Client: The target is a type II toxin-antitoxin system RelE/ParE family toxin from an unclassified Endozoicomonas.

Target sequence: MQVIWEIRAEQDLVEYQDYIHQFNPEASIQVVDRIFARLDTLVDQPLTGKPGRIHGTREFAIPDLPWTLIYRMQEVNLIVVVLHHRRKKPFTE

Starting binder: METERRRLRRELRRALEELLRAKEAYKEARRRGEDAGREAFEAAKDRVRRLASEYGEPASLFLAFLE

Here is the predicted structure of the unmutated complex.
């Protein structure tokens, strides 16, 4: 099973990487590594995500990161549609 | 396949760390009006592109922060 990134999801990842890179370039590398590690796990068990708010998609909250992968399955592909950042209020996060 | 992808992620992470170091070295040379480190920087980018292809992902997802 391959991972395919739709344009919106690529843009999401690029925006988040660029933001983190401004403060900590090494951290941006580690975040990307964690995202792909979770994608590899998700590829092995694609039903781990819950049914998504967008019809036909599933949602997988990435552990220890403020992001949720929104994806769908098509044949032998896992298609990342959106990488969503959860807003956090200071007292809750 | 699962073990091979984990190995490729590790290699890709290391390649990205080396690319960051090569980028900084080249930027430092450029501040002095020099072009030293340009080939090393380009080679590090090419290594990331090759590893991303082997991993099955677009290189742009790994290289975008260099802009």
């Amino acid at each position: 099973m391959q991972v395919i990134w739709e344009i919106r999801a690529e843009q999401d990842l690029v925006e988040y990487q660029d933001y983190i890179h401004q403060f900590n370039p090494e951290a941006s590398i580690q975040v990307v590594d964690r995202i792909f590690a979770r994608l590899d796990t998700l590829v092995d068990q694609p039903l781990t995500g819950k049914p998504g708010r967008i019809h036909g998609t599933r949602e997988f909250a990435i552990p220890d990161l403020p992001w949720t992968l929104i994806y769908r399955m098509q044949e032998v592909n896992l298609i990342v549609v959106v990488l969503h950042h959860r807003r956090k209020k200071p007292f809750t996060e | 396949m699962e073990t091979e992808r984990r190995r490729l992620r590790r290699e890709l992470r290391r390649a990205l760390e080396e690319l960051l170091r090569a980028k900084e070295a080249y930027k430092e040379a450029r501040r002095r009006g020099e072009d030293a480190g340009r080939e090393a920087f380009e080679a590090a980018k090419d290594r990331v592109r090759r590893l991303a292809s082997e991993y099955g992902e677009p290189a742009s997802l790994f290289l975008a922060f260099l802009e």

Consultant: All structures and binding effects here are computed rather than measured, so they may be mistaken.

Client: Is the R9D+F65I variant a stronger binder?

Consultant: No, it's predicted to be far weaker than the start, our reference. The binder's Arg9, in helix 1, forms a salt bridge with target Asp40, and its Phe65, in helix 3, rests against target Gln17 and His21. The variant has no reliable pose, but an aspartate may repel Asp40.

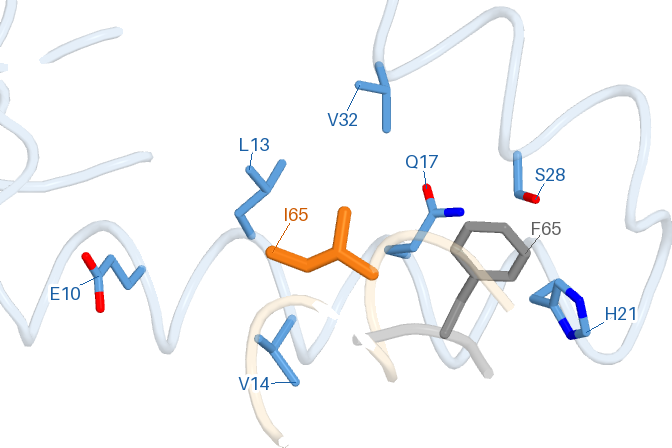
F65I near target Gln17 and His21, with the old side chain gray, the new one orange and target residues blue. The close-ups each come from a single predicted structure, whose polar contacts are dashed; only those that persist from model to model count as bonds in the text.

Client: Is E17R+L20F an upgrade over the reference?

Consultant: No, it's a large predicted downgrade. Both original helix 1 residues touch target Ile29, and binder Leu20 also meets target Pro25 and Glu26. Reversed charge or added bulk could disturb that fit, though the new contacts are uncertain.

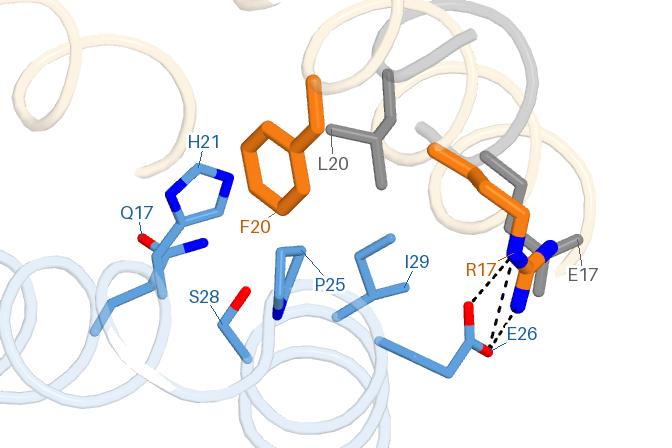
E17R+L20F near target Pro25, Glu26 and Ile29.

Client: How would you classify R5K+A64Q for affinity?

Consultant: Strongly detrimental, as modelled. Binder Arg5 pairs with target Asp40, and binder Ala64 sits against target Val14. Lysine may reach less well, or glutamine may crowd its neighbor; no dependable pose settles it.

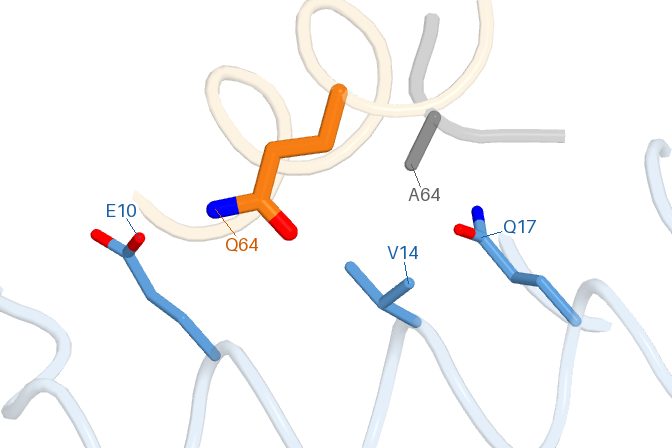
A64Q overlaid on the reference pose, near target Val14 and Gln17.

Client: Does R13A+F65L bind more strongly?

Consultant: No, much weaker binding is expected. Alanine cannot keep binder Arg13's salt bridge to target Asp33, and leucine removes the ring beside target His21. Either loss could matter, and the variant's placement is unresolved.

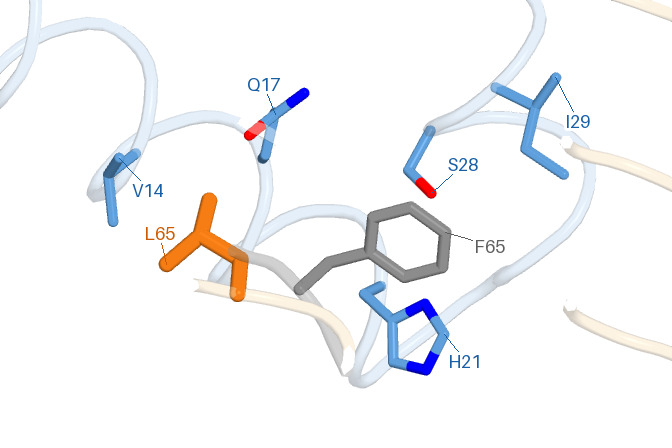
F65L overlaid on the reference pose, near target Gln17 and His21.

Client: Would R9Y+F65V be an upgrade?

Consultant: No, it's a steep computed downgrade, with no trustworthy pose. The binder gives up both a charge facing target Asp40 and the ring against target Gln17 and His21, so neither swap can be blamed alone.

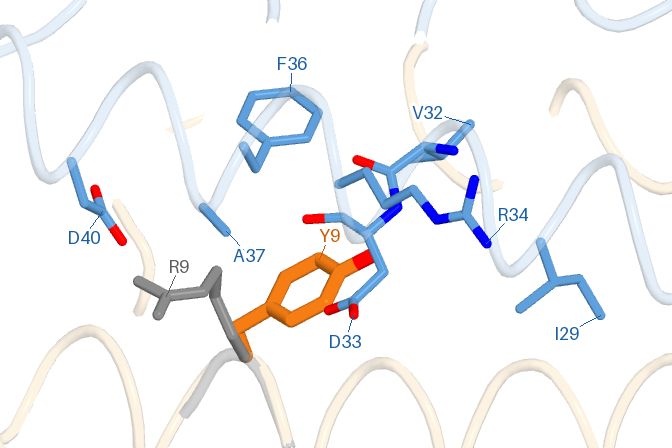
R9Y overlaid on the reference pose, near target Phe36 and Asp40.

Client: Is L20I+G56P enhancing, neutral or detrimental?

Consultant: Detrimental to predicted affinity. Isoleucine branches closer to the backbone and may fit target Pro25 and Ile29 less well. Binder Gly56 has no steady target contact, but proline could strain its loop. Where this variant sits is unclear.

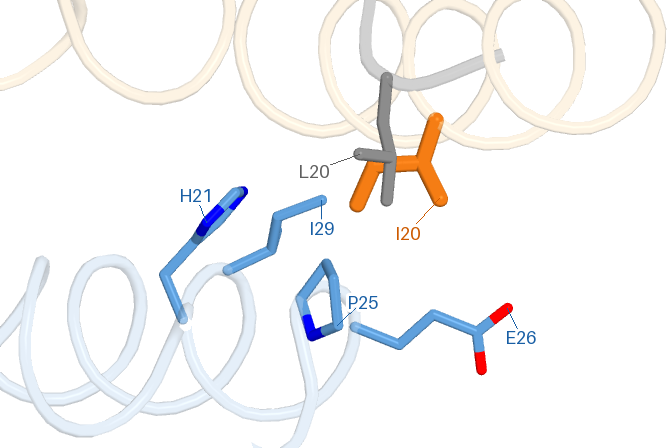
L20I near target Pro25, Glu26 and Ile29.

Client: Is R9Y+E17F a tighter binder?

Consultant: No, it's modelled as far weaker, without a settled pose. Rings replace binder Arg9, which pairs with target Asp40, and binder Glu17, which touches target Ile29. Losing that salt bridge is a plausible cause.

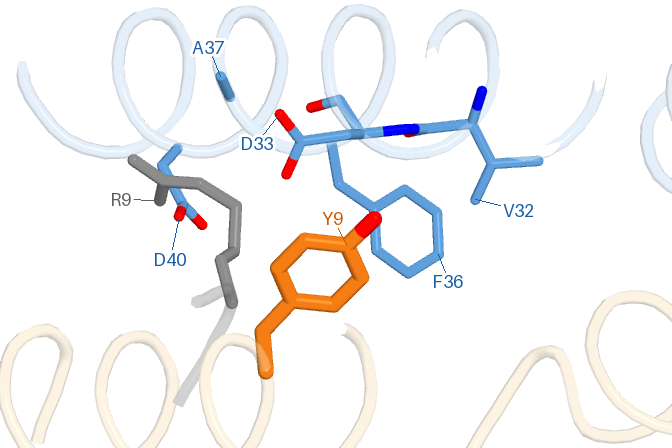
R9Y near target Asp33, Phe36 and Asp40.

Client: Does E2P improve on the reference?

Consultant: No, it's a predicted sideways move. Binder Glu2, in a loop, lies near the like-charged target Asp44, which proline only grazes. That repulsion apparently costs little. The start remains the reference.

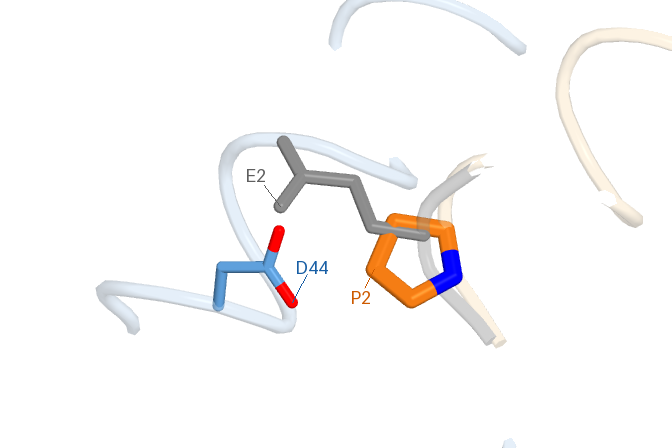
E2P near target Asp44.

Client: What is the effect of L63R+F65Y on affinity?

Consultant: Enhancing, by prediction, and this becomes the reference. In helix 3, Leu63 has no consistent partner, whereas Arg63 forms a salt bridge with target Asp18. Binder Tyr65 keeps the ring against target Gln17 and His21 and extends the packing to Pro25 and Ile29. It also hydrogen-bonds to the backbone of those last two and to target Ser28, as phenylalanine's side chain cannot. Elsewhere, binder Arg6 gains a salt bridge to target Asp44. Either swap, or both, could supply the gain.

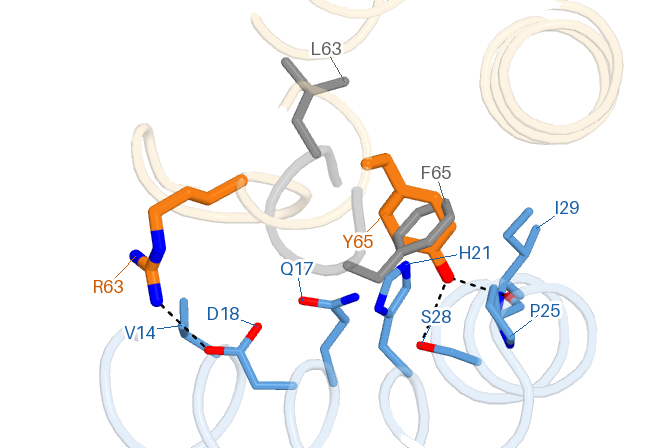
L63R+F65Y near target Asp18, His21 and Ser28, with the old binder overlaid on the new pose.

Client: Is R9F+L20F stronger than that?

Consultant: No, it's expected to bind far more weakly. In this reference, binder Arg9 bridges target Asp33 and Asp40, which phenylalanine cannot do. A ring at binder position 20 may also crowd target Pro25 and Ile29, though no reliable pose confirms it.

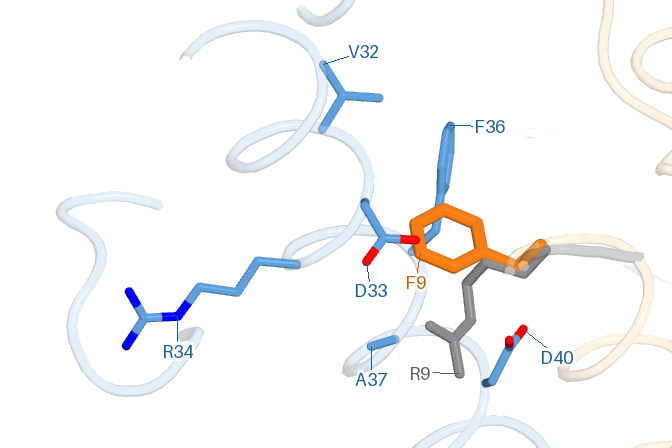
R9F overlaid on the reference pose, near target Asp33, Phe36 and Asp40.

Client: Is Y55L+P58H an upgrade?

Consultant: No, a modelled downgrade. Binder Tyr55, in helix 2, leans on target Phe36, while leucine finds no lasting contact. The binder's loop residue Pro58 nestles against target Trp5, Glu10 and Leu13, while histidine just brushes Glu10. Lost packing probably explains the drop.

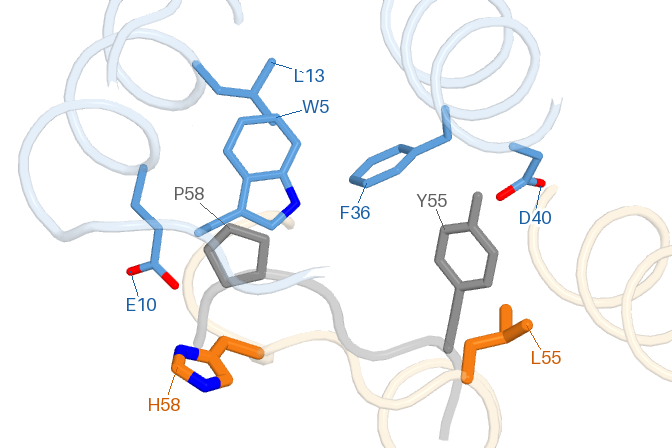
Y55L+P58H near target Trp5, Glu10 and Phe36.

Client: How does R5M+R6H rate for affinity?

Consultant: Detrimental, the predictions say. Binder Arg5 and Arg6 form salt bridges with target Asp40 and Asp44, respectively. Methionine hardly reaches Asp40, and histidine merely rests against it. This acidic patch seems to prefer positive partners.

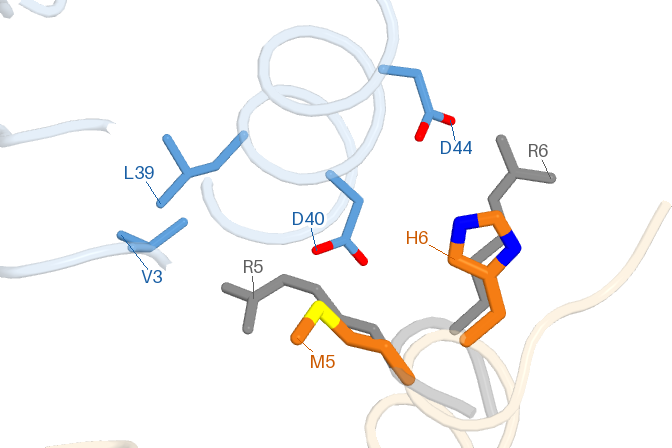
R5M+R6H near target Val3, Asp40 and Asp44.

Client: Does E57F+P58K make a stronger binder?

Consultant: No, it's predicted to bind about as well, so the reference stays. In the binder's loop, Phe57 keeps Glu57's contact with target Phe36 and adds target Val3 and Trp5. Lysine trades proline's packing for a salt bridge to target Glu10. Binder Leu61 loses contact with target Gln17 and Phe36, so gains and losses may cancel.

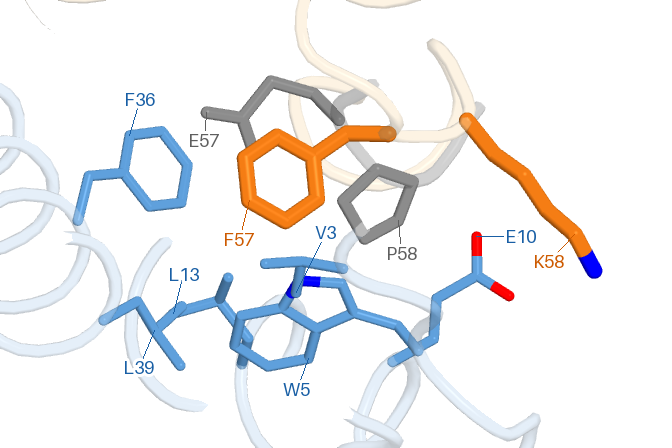
E57F+P58K near target Trp5, Glu10 and Phe36.

Client: Is R13K a step up?

Consultant: Yes, it's a predicted upgrade, and it joins the reference. Like arginine, binder Lys13 lies against target Asp33 and forms a salt bridge with it. It adds a hydrogen bond to target Gln30, as does binder Glu17, one helical turn away. The slimmer side chain may let that polar network form.

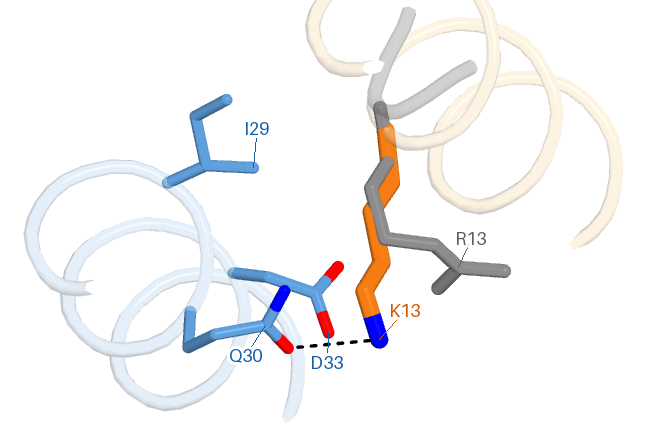
R13K near target Gln30 and Asp33.

Client: How would you classify Y55L+F62Y?

Consultant: Detrimental to computed affinity. Leucine loses binder Tyr55's packing against target Phe36 and its hydrogen bond to target Asp40. Binder Phe62 covers target Val32 and Phe36, which tyrosine only skims, perhaps because its hydroxyl suits that greasy surface poorly.

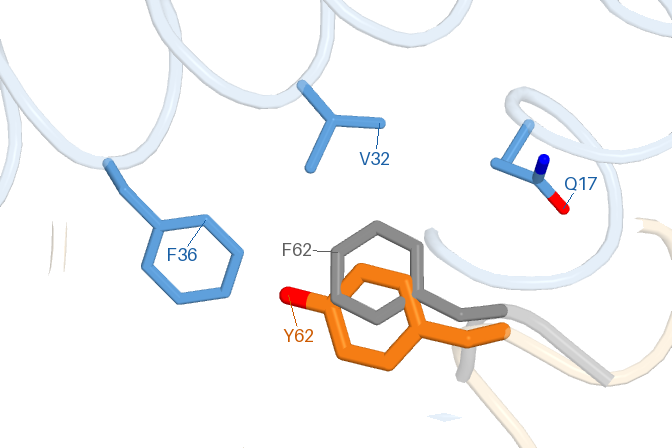
F62Y near target Val32 and Phe36.

Client: Is E57V+P58R a stronger binder?

Consultant: Yes, stronger as modelled, and both swaps carry forward. Valine keeps the loop's contact with target Phe36 while removing a negative charge. Binder Arg58 gives up proline's contacts with target Trp5 and Leu13, but both packs against target Glu10 and pairs with its charge. Lysine also makes that salt bridge without a net gain, so the bridge alone may not explain this.

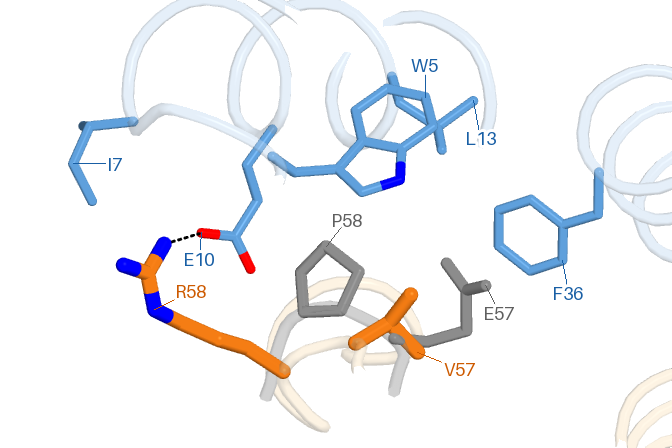
E57V+P58R near target Glu10 and Phe36.

Client: Is E54L+L61I an upgrade over that reference?

Consultant: Yes, a predicted upgrade, and both swaps are kept. Binder Leu61 touches target Glu10 and Leu13, whereas Ile61 meets target Leu13 and Val14, possibly a better hydrophobic match. Binder position 54, in helix 2, has no steady target contact before or after, so contacts cannot explain any part it plays.

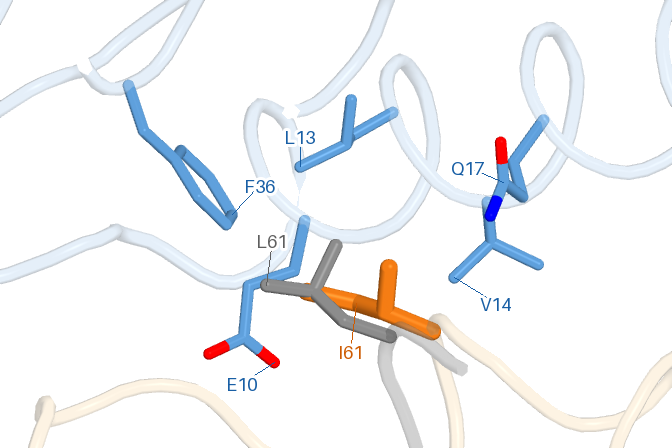
L61I near target Glu10, Leu13 and Val14.

Client: Which design is best overall?

Consultant: The one carrying R13K+E54L+E57V+P58R+L61I+L63R+F65Y. It is predicted to be far better than the start, with a confidently modelled interface.

Its sequence: METERRRLRRELKRALEELLRAKEAYKEARRRGEDAGREAFEAAKDRVRRLASLYGVRASIFRAYLE

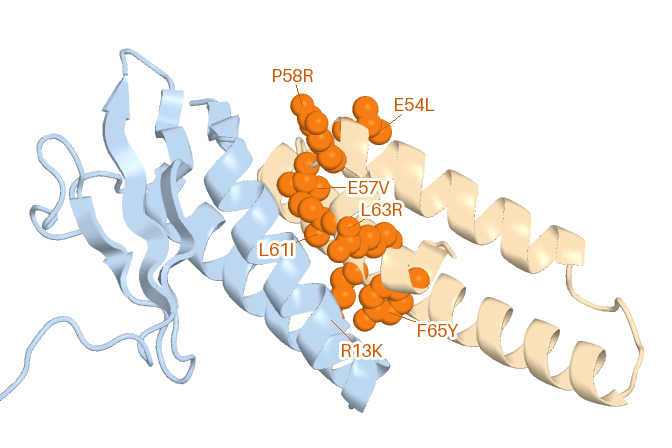
The final complex, with the target pale blue, the binder pale orange and side chains changed from the start as orange spheres.

Client: What does this target want from a binder?

Consultant: The predictions favor positive side chains facing its acidic residues: binder Arg5, Arg6, Arg9 and Lys13 along target Asp33, Asp40 and Asp44, binder Arg58 at target Glu10, and binder Arg63 at target Asp18.

They also favor hydrophobic packing: binder Leu16 and Leu20 on target Ile29, binder Tyr55, Val57 and Phe62 around target Phe36, and binder Ile61 on target Leu13 and Val14. At binder position 65, tyrosine supplies both a ring and hydrogen bonds.

In the binder, they discourage removing helix 1's positive charges at the interface, replacing the rings at 55 or 65 with aliphatic side chains, reshaping Leu20, or adding a hydroxyl to Phe62. Those cautions all come from paired swaps, and only the gain from R13K is isolated to a single change.